# Design review: a minibinder for peptide-methionine (R)-S-oxide reductase

Target, peptide-methionine (R)-S-oxide reductase: MKQKINRSEEEWKKLLTPEQYAILREKKTEIPFTGELLRNDRPGVYSCGACGQEIFSSKNKFDSSSGWPSFYEVISNDRVELVIDDSYFMKRIEIQCSNCGSHLGHVFDDGPQSTGKRYCINSASLGFTEGSEKEKEKKNDK

Starting binder: QSKAERELRRLVYRILRHMERISHRPGMVEEITQKQVDDMVEYVKEQAKKKGKKIKDLSFEEVYAFMFIFFQKNGLEMYRGQ

All structures and binding outcomes here are computed predictions, with no measurements behind them.

## 1. R to K at position 80

Scoring R to K at position 80 suggests unchanged binding relative to the starting binder, which remains the reference. In this loop, R80 only grazes target T29 and W68, and K80 only grazes target T29, S87, Y88 and R92.

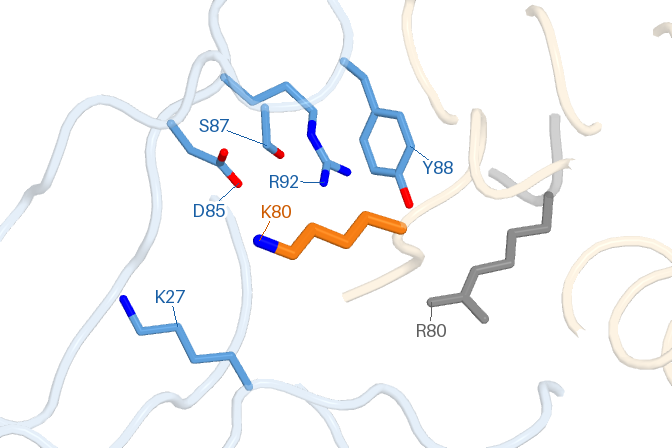
R to K at position 80, with the old binder overlaid on the new pose: old side chain gray, new one orange, and target S87, Y88 and R92 blue. These views use one predicted model apiece and draw its polar contacts as dashes; only those that persist from model to model count as bonds in the text.

## 2. M to Q at position 78

In predicted binding, M to Q at position 78 makes the binder superior to the reference. Both loop residues rest against target Y88, but two hydrogen bonds appear elsewhere and may explain the gain: binder R25 to the target Y88 backbone, and binder Q82 to target N122. This variant becomes the reference.

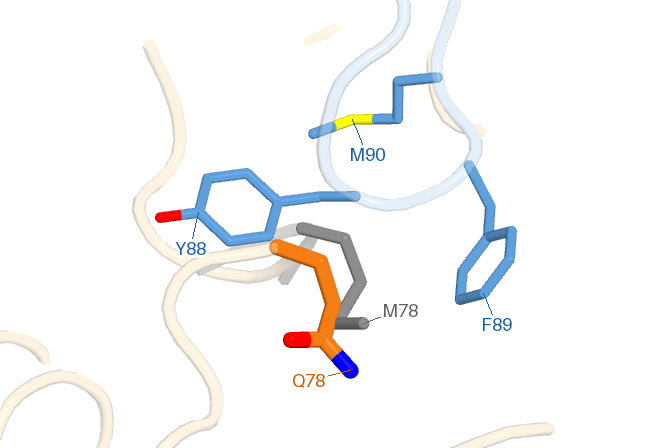
M to Q at position 78, with target Y88, F89 and M90.

## 3. H to Q at position 24

H to Q at position 24 is predicted to render the binder neither more nor less potent. Glutamine keeps this loop against target F108 and D110 but loses the hydrogen bond to D110, which therefore looks dispensable. The reference keeps H24.

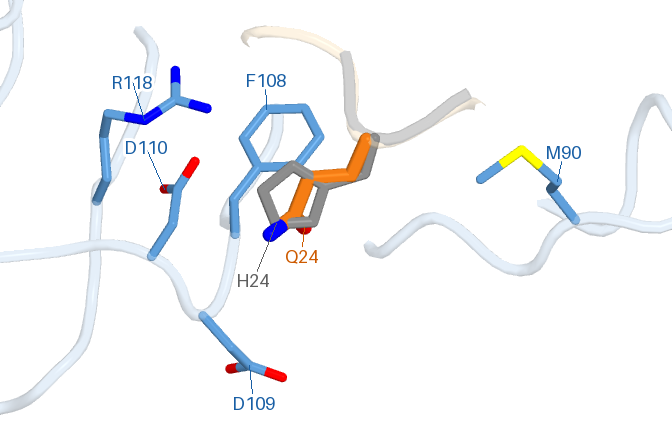
H to Q at position 24, with target F108 and D110.

## 4. F to H at position 68

With F to H at position 68, the modelled association seems to hold. From helix 3, F68 covers target T29, E30, I31, P32 and W68. Histidine gives up E30 and W68 but hydrogen-bonds to the T29 backbone, perhaps in compensation. F68 stays.

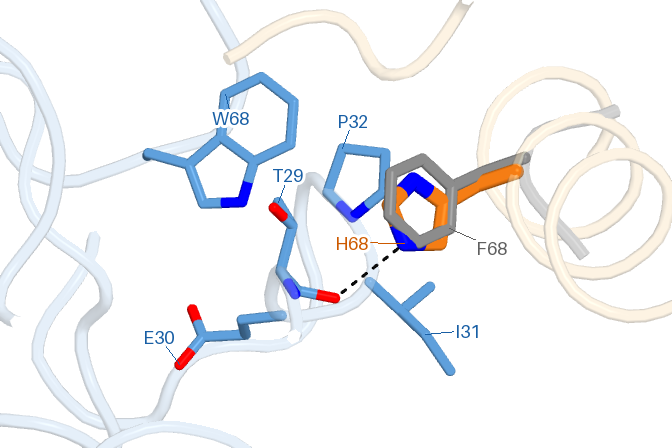
F to H at position 68, with target T29 through P32 and W68.

## 5. E to V at position 77

Scoring E to V at position 77 predicts poorer binding. E77 lies against target Y88, whereas valine finds no lasting contact, and binder Q78 also leaves Y88. New contacts from binder Y79, G81 and Q82 suggest that the branched side chain rearranges the terminal loop. E77 stays.

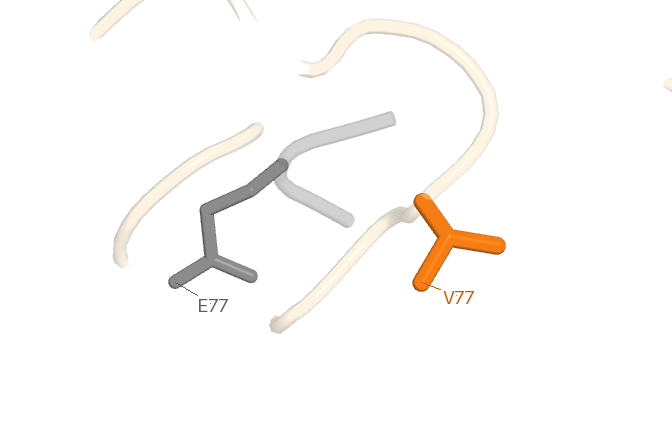
E to V at position 77, with the old binder overlaid on the new pose and no target residue near enough to draw.

## 6. F to K at position 68

In computed binding, F to K at position 68 makes the binder far inferior to the reference. The variant cannot be placed reliably, so its contacts are unknown. A flexible, charged chain probably cannot replace a ring against nonpolar target I31 and P32, as histidine can. F68 is retained.

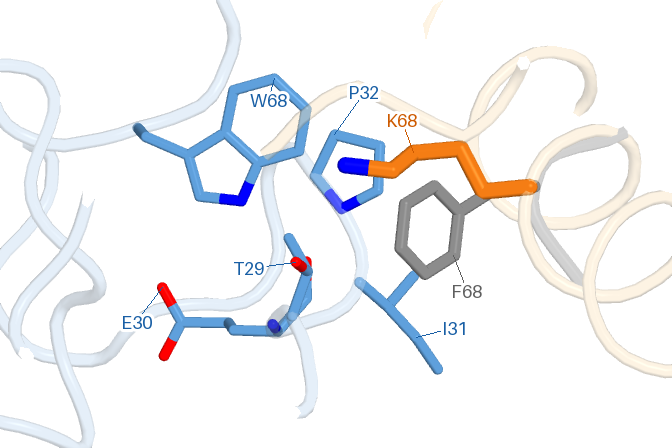
F to K at position 68, overlaid on the earlier design's pose, with target T29 through P32 and W68.

## 7. E to W at position 61

E to W at position 61 is expected to render the binder far less potent. On helix 3, E61 contacts target F33 and forms a salt bridge with target R39. The variant has no dependable pose, plausibly because tryptophan removes the charge pairing and adds bulk. E61 stays.

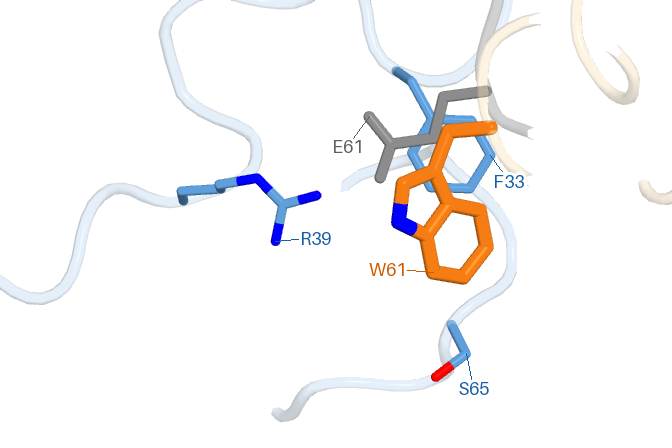
E to W at position 61, with target F33, R39 and S65.

## 8. Y to H at position 64

With Y to H at position 64, the predicted association seems steady. Either ring reaches from helix 3 to target P32 and F33, so the tyrosine hydroxyl appears unnecessary. The substitution is not carried forward.

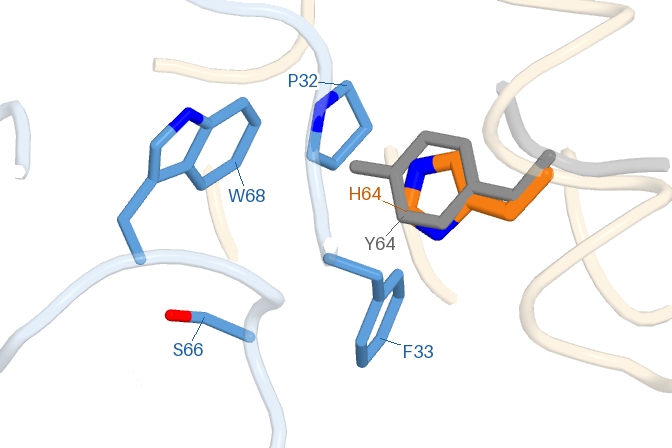
Y to H at position 64, with target P32, F33 and W68.

## 9. R to Y at position 25

Scoring R to Y at position 25 predicts better binding. Tyrosine keeps the loop's contact with target M90, though arginine's hydrogen bond to the target Y88 backbone is lost. Aromatic rings pair well with methionine, and removing a positive charge near target R92 may also help. This variant becomes the reference.

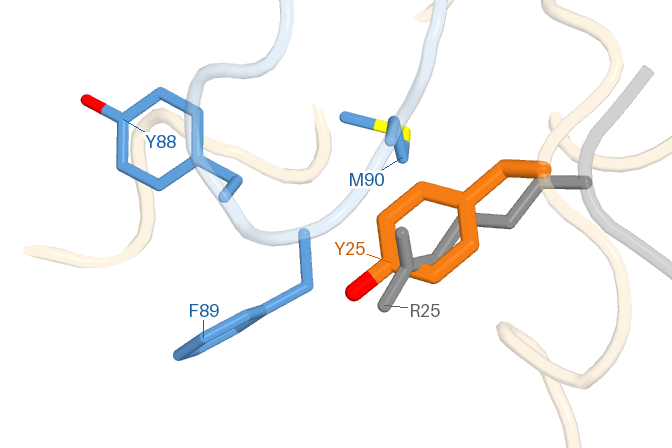
R to Y at position 25, with target Y88, F89 and M90.

## 10. E to R at position 7

In modelled binding, E to R at position 7 leaves the binder on par with the reference. Neither helix 1 residue holds a contact with the target, which probably explains why reversing the charge matters little. E7 stays.

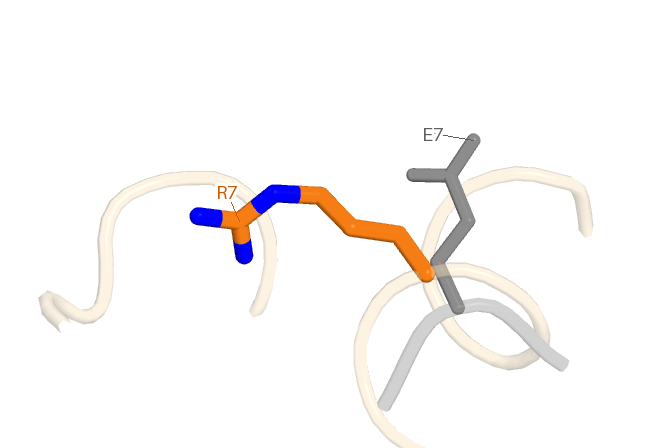
E to R at position 7, with no target residue near enough to draw.

## 11. Y to L at position 25

Y to L at position 25 is predicted to render the binder less potent. Both residues meet target M90, so the contacts alone do not explain the loss. A broad ring may suit that methionine better than a branched aliphatic chain. Y25 stays.

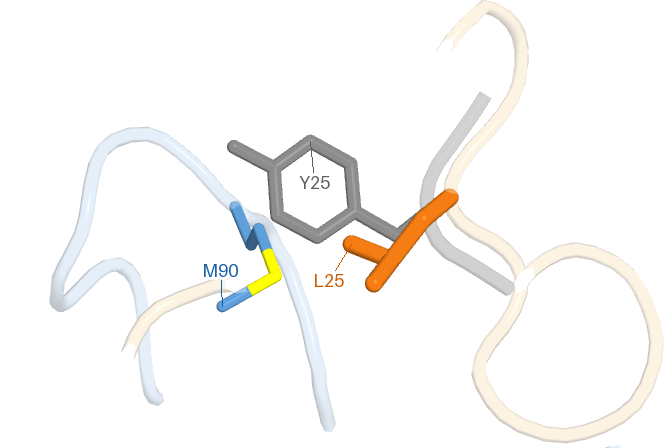
Y to L at position 25, with target M90.

## 12. Y to F at position 64

With Y to F at position 64, the computed association seems to improve. Phenylalanine keeps target P32 and F33 and adds target W68, while binder H18 gains packing against target S66 and a hydrogen bond to its backbone. A ring less polar than tyrosine or histidine may settle better into this hydrophobic patch. This variant becomes the reference.

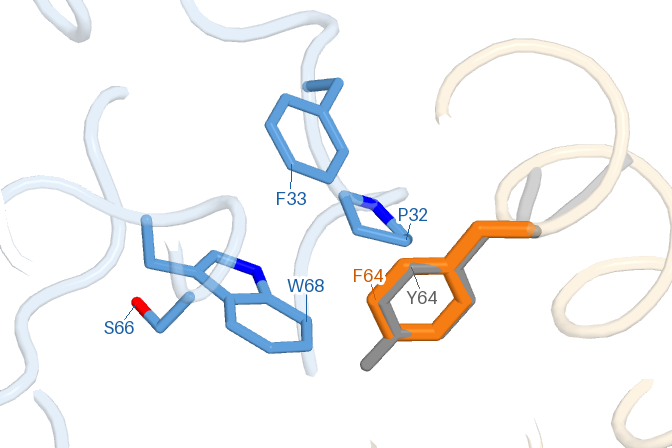
Y to F at position 64, with target P32, F33, S66 and W68.

## 13. E to D at position 77

Scoring E to D at position 77 predicts unchanged binding. In the current reference, E77 only brushes target Y88, as does aspartate. Unlike valine, the shorter acid may preserve the loop's shape. E77 is retained.

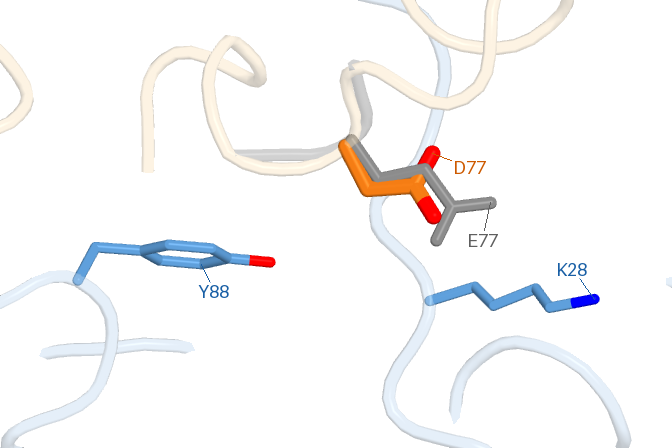
E to D at position 77, with target K28 and Y88.

## 14. P to F at position 26

In predicted binding, P to F at position 26 puts the binder far below the reference. P26 hardly reaches target M90 and the variant has no reliable pose, so contacts offer little explanation. Proline's rigidity may organize the loop carrying binder H24 and Y25. P26 stays.

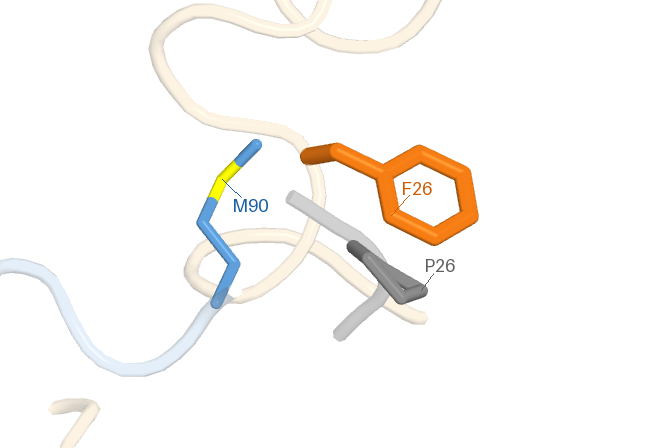
P to F at position 26, with target M90.

## 15. Q to V at position 78

Q to V at position 78 is expected to render the binder less potent. Valine still lies against target Y88, so no lost contact accounts for the drop. Since methionine also trails glutamine, this loop position may prefer a polar side chain. Q78 stays.

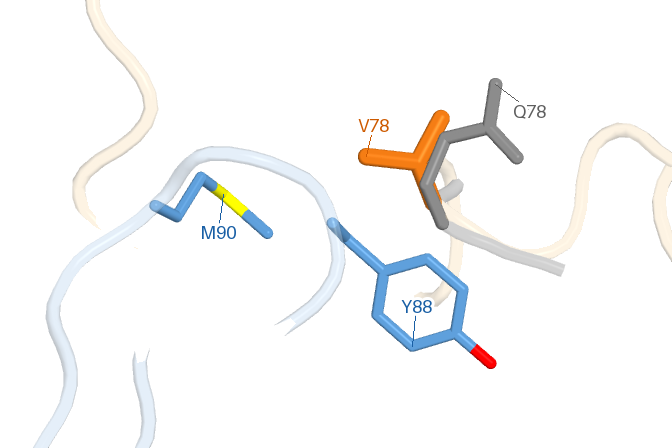
Q to V at position 78, with target Y88 and M90.

## 16. Q to S at position 82

With Q to S at position 82, the modelled association seems to deteriorate. This terminal residue keeps its backbone hydrogen bond to target R92, but trades target T29 and C120 for W68 and loses the hydrogen bond to target N122. Serine is probably too short to span the site. Q82 stays.

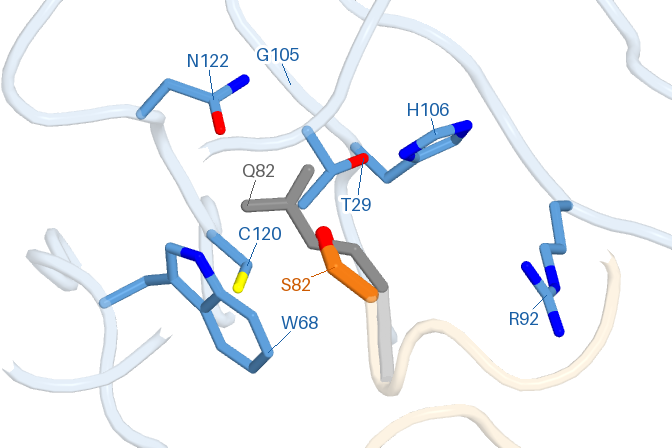
Q to S at position 82, with target T29, W68, R92, C120 and N122.

## 17. Y to R at position 25

Scoring Y to R at position 25, a return to the starting residue, predicts poorer binding. Arginine still meets target M90, and contacts gained by binder H18, F68 and E77 do not make up the difference. This agrees with the aromatic preference inferred from variants 9 and 11, and Y25 stays.

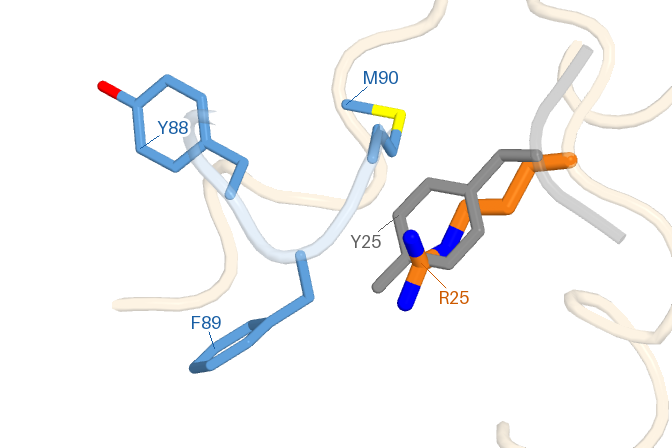
Y to R at position 25, with target Y88, F89 and M90.

## 18. H to F at position 24

In computed binding, H to F at position 24 makes the binder far inferior to the reference. Phenylalanine still contacts target F108 and D110 but cannot hydrogen-bond to D110, and binder H18 loses target S66. Glutamine also lacks the D110 bond yet is tolerated, so the likelier cause is a bulky nonpolar ring beside the carboxylate. H24 stays.

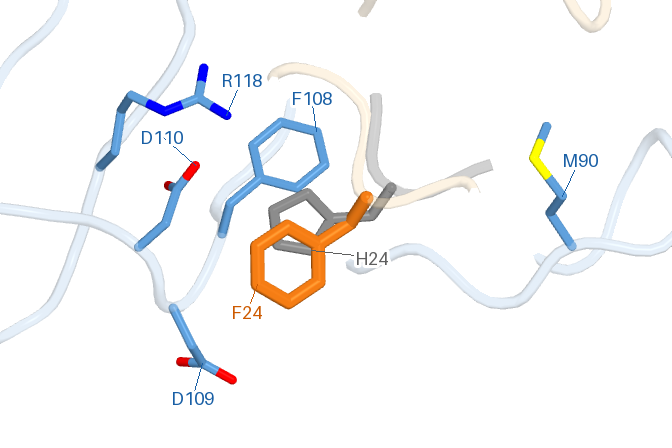
H to F at position 24, with target F108, D110 and R118.

## What this target wants from a binder

The best design is variant 12: QSKAERELRRLVYRILRHMERISHYPGMVEEITQKQVDDMVEYVKEQAKKKGKKIKDLSFEEVFAFMFIFFQKNGLEQYRGQ

It carries M to Q at position 78, R to Y at position 25 and Y to F at position 64. It is predicted to bind far better than the start, with a confidently modelled interface.

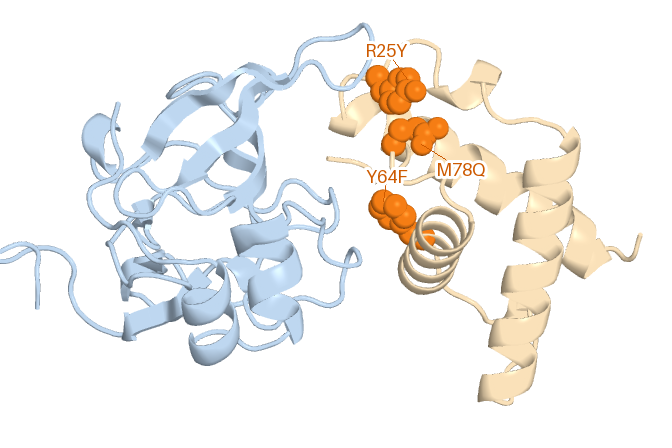
The whole final complex, target pale blue and binder pale orange, with side chains that differ from the start as orange spheres.

On binder helix 3, the predictions favor rings over the target patch of I31, P32, F33 and W68: phenylalanine at 64, and phenylalanine or histidine at 68. Beside them, binder E61 supplies an acid for target R39.

In the loop after helix 1, they favor polar histidine or glutamine at 24 beside target D110, tyrosine at 25 against target M90, and proline at 26. In the tail, they favor an acid at 77, glutamine at 78 against target Y88, and glutamine at 82 reaching target N122. Binder H18, I22, F60 and I69 also line the interface but are untested, while positions 7 and 80 tolerate the one substitution tried at each.

The largest predicted losses come from lysine at 68, tryptophan at 61 and phenylalanine at 24 or 26. The predictions also disfavor leucine or arginine at 25, valine at 77 or 78, and serine at 82.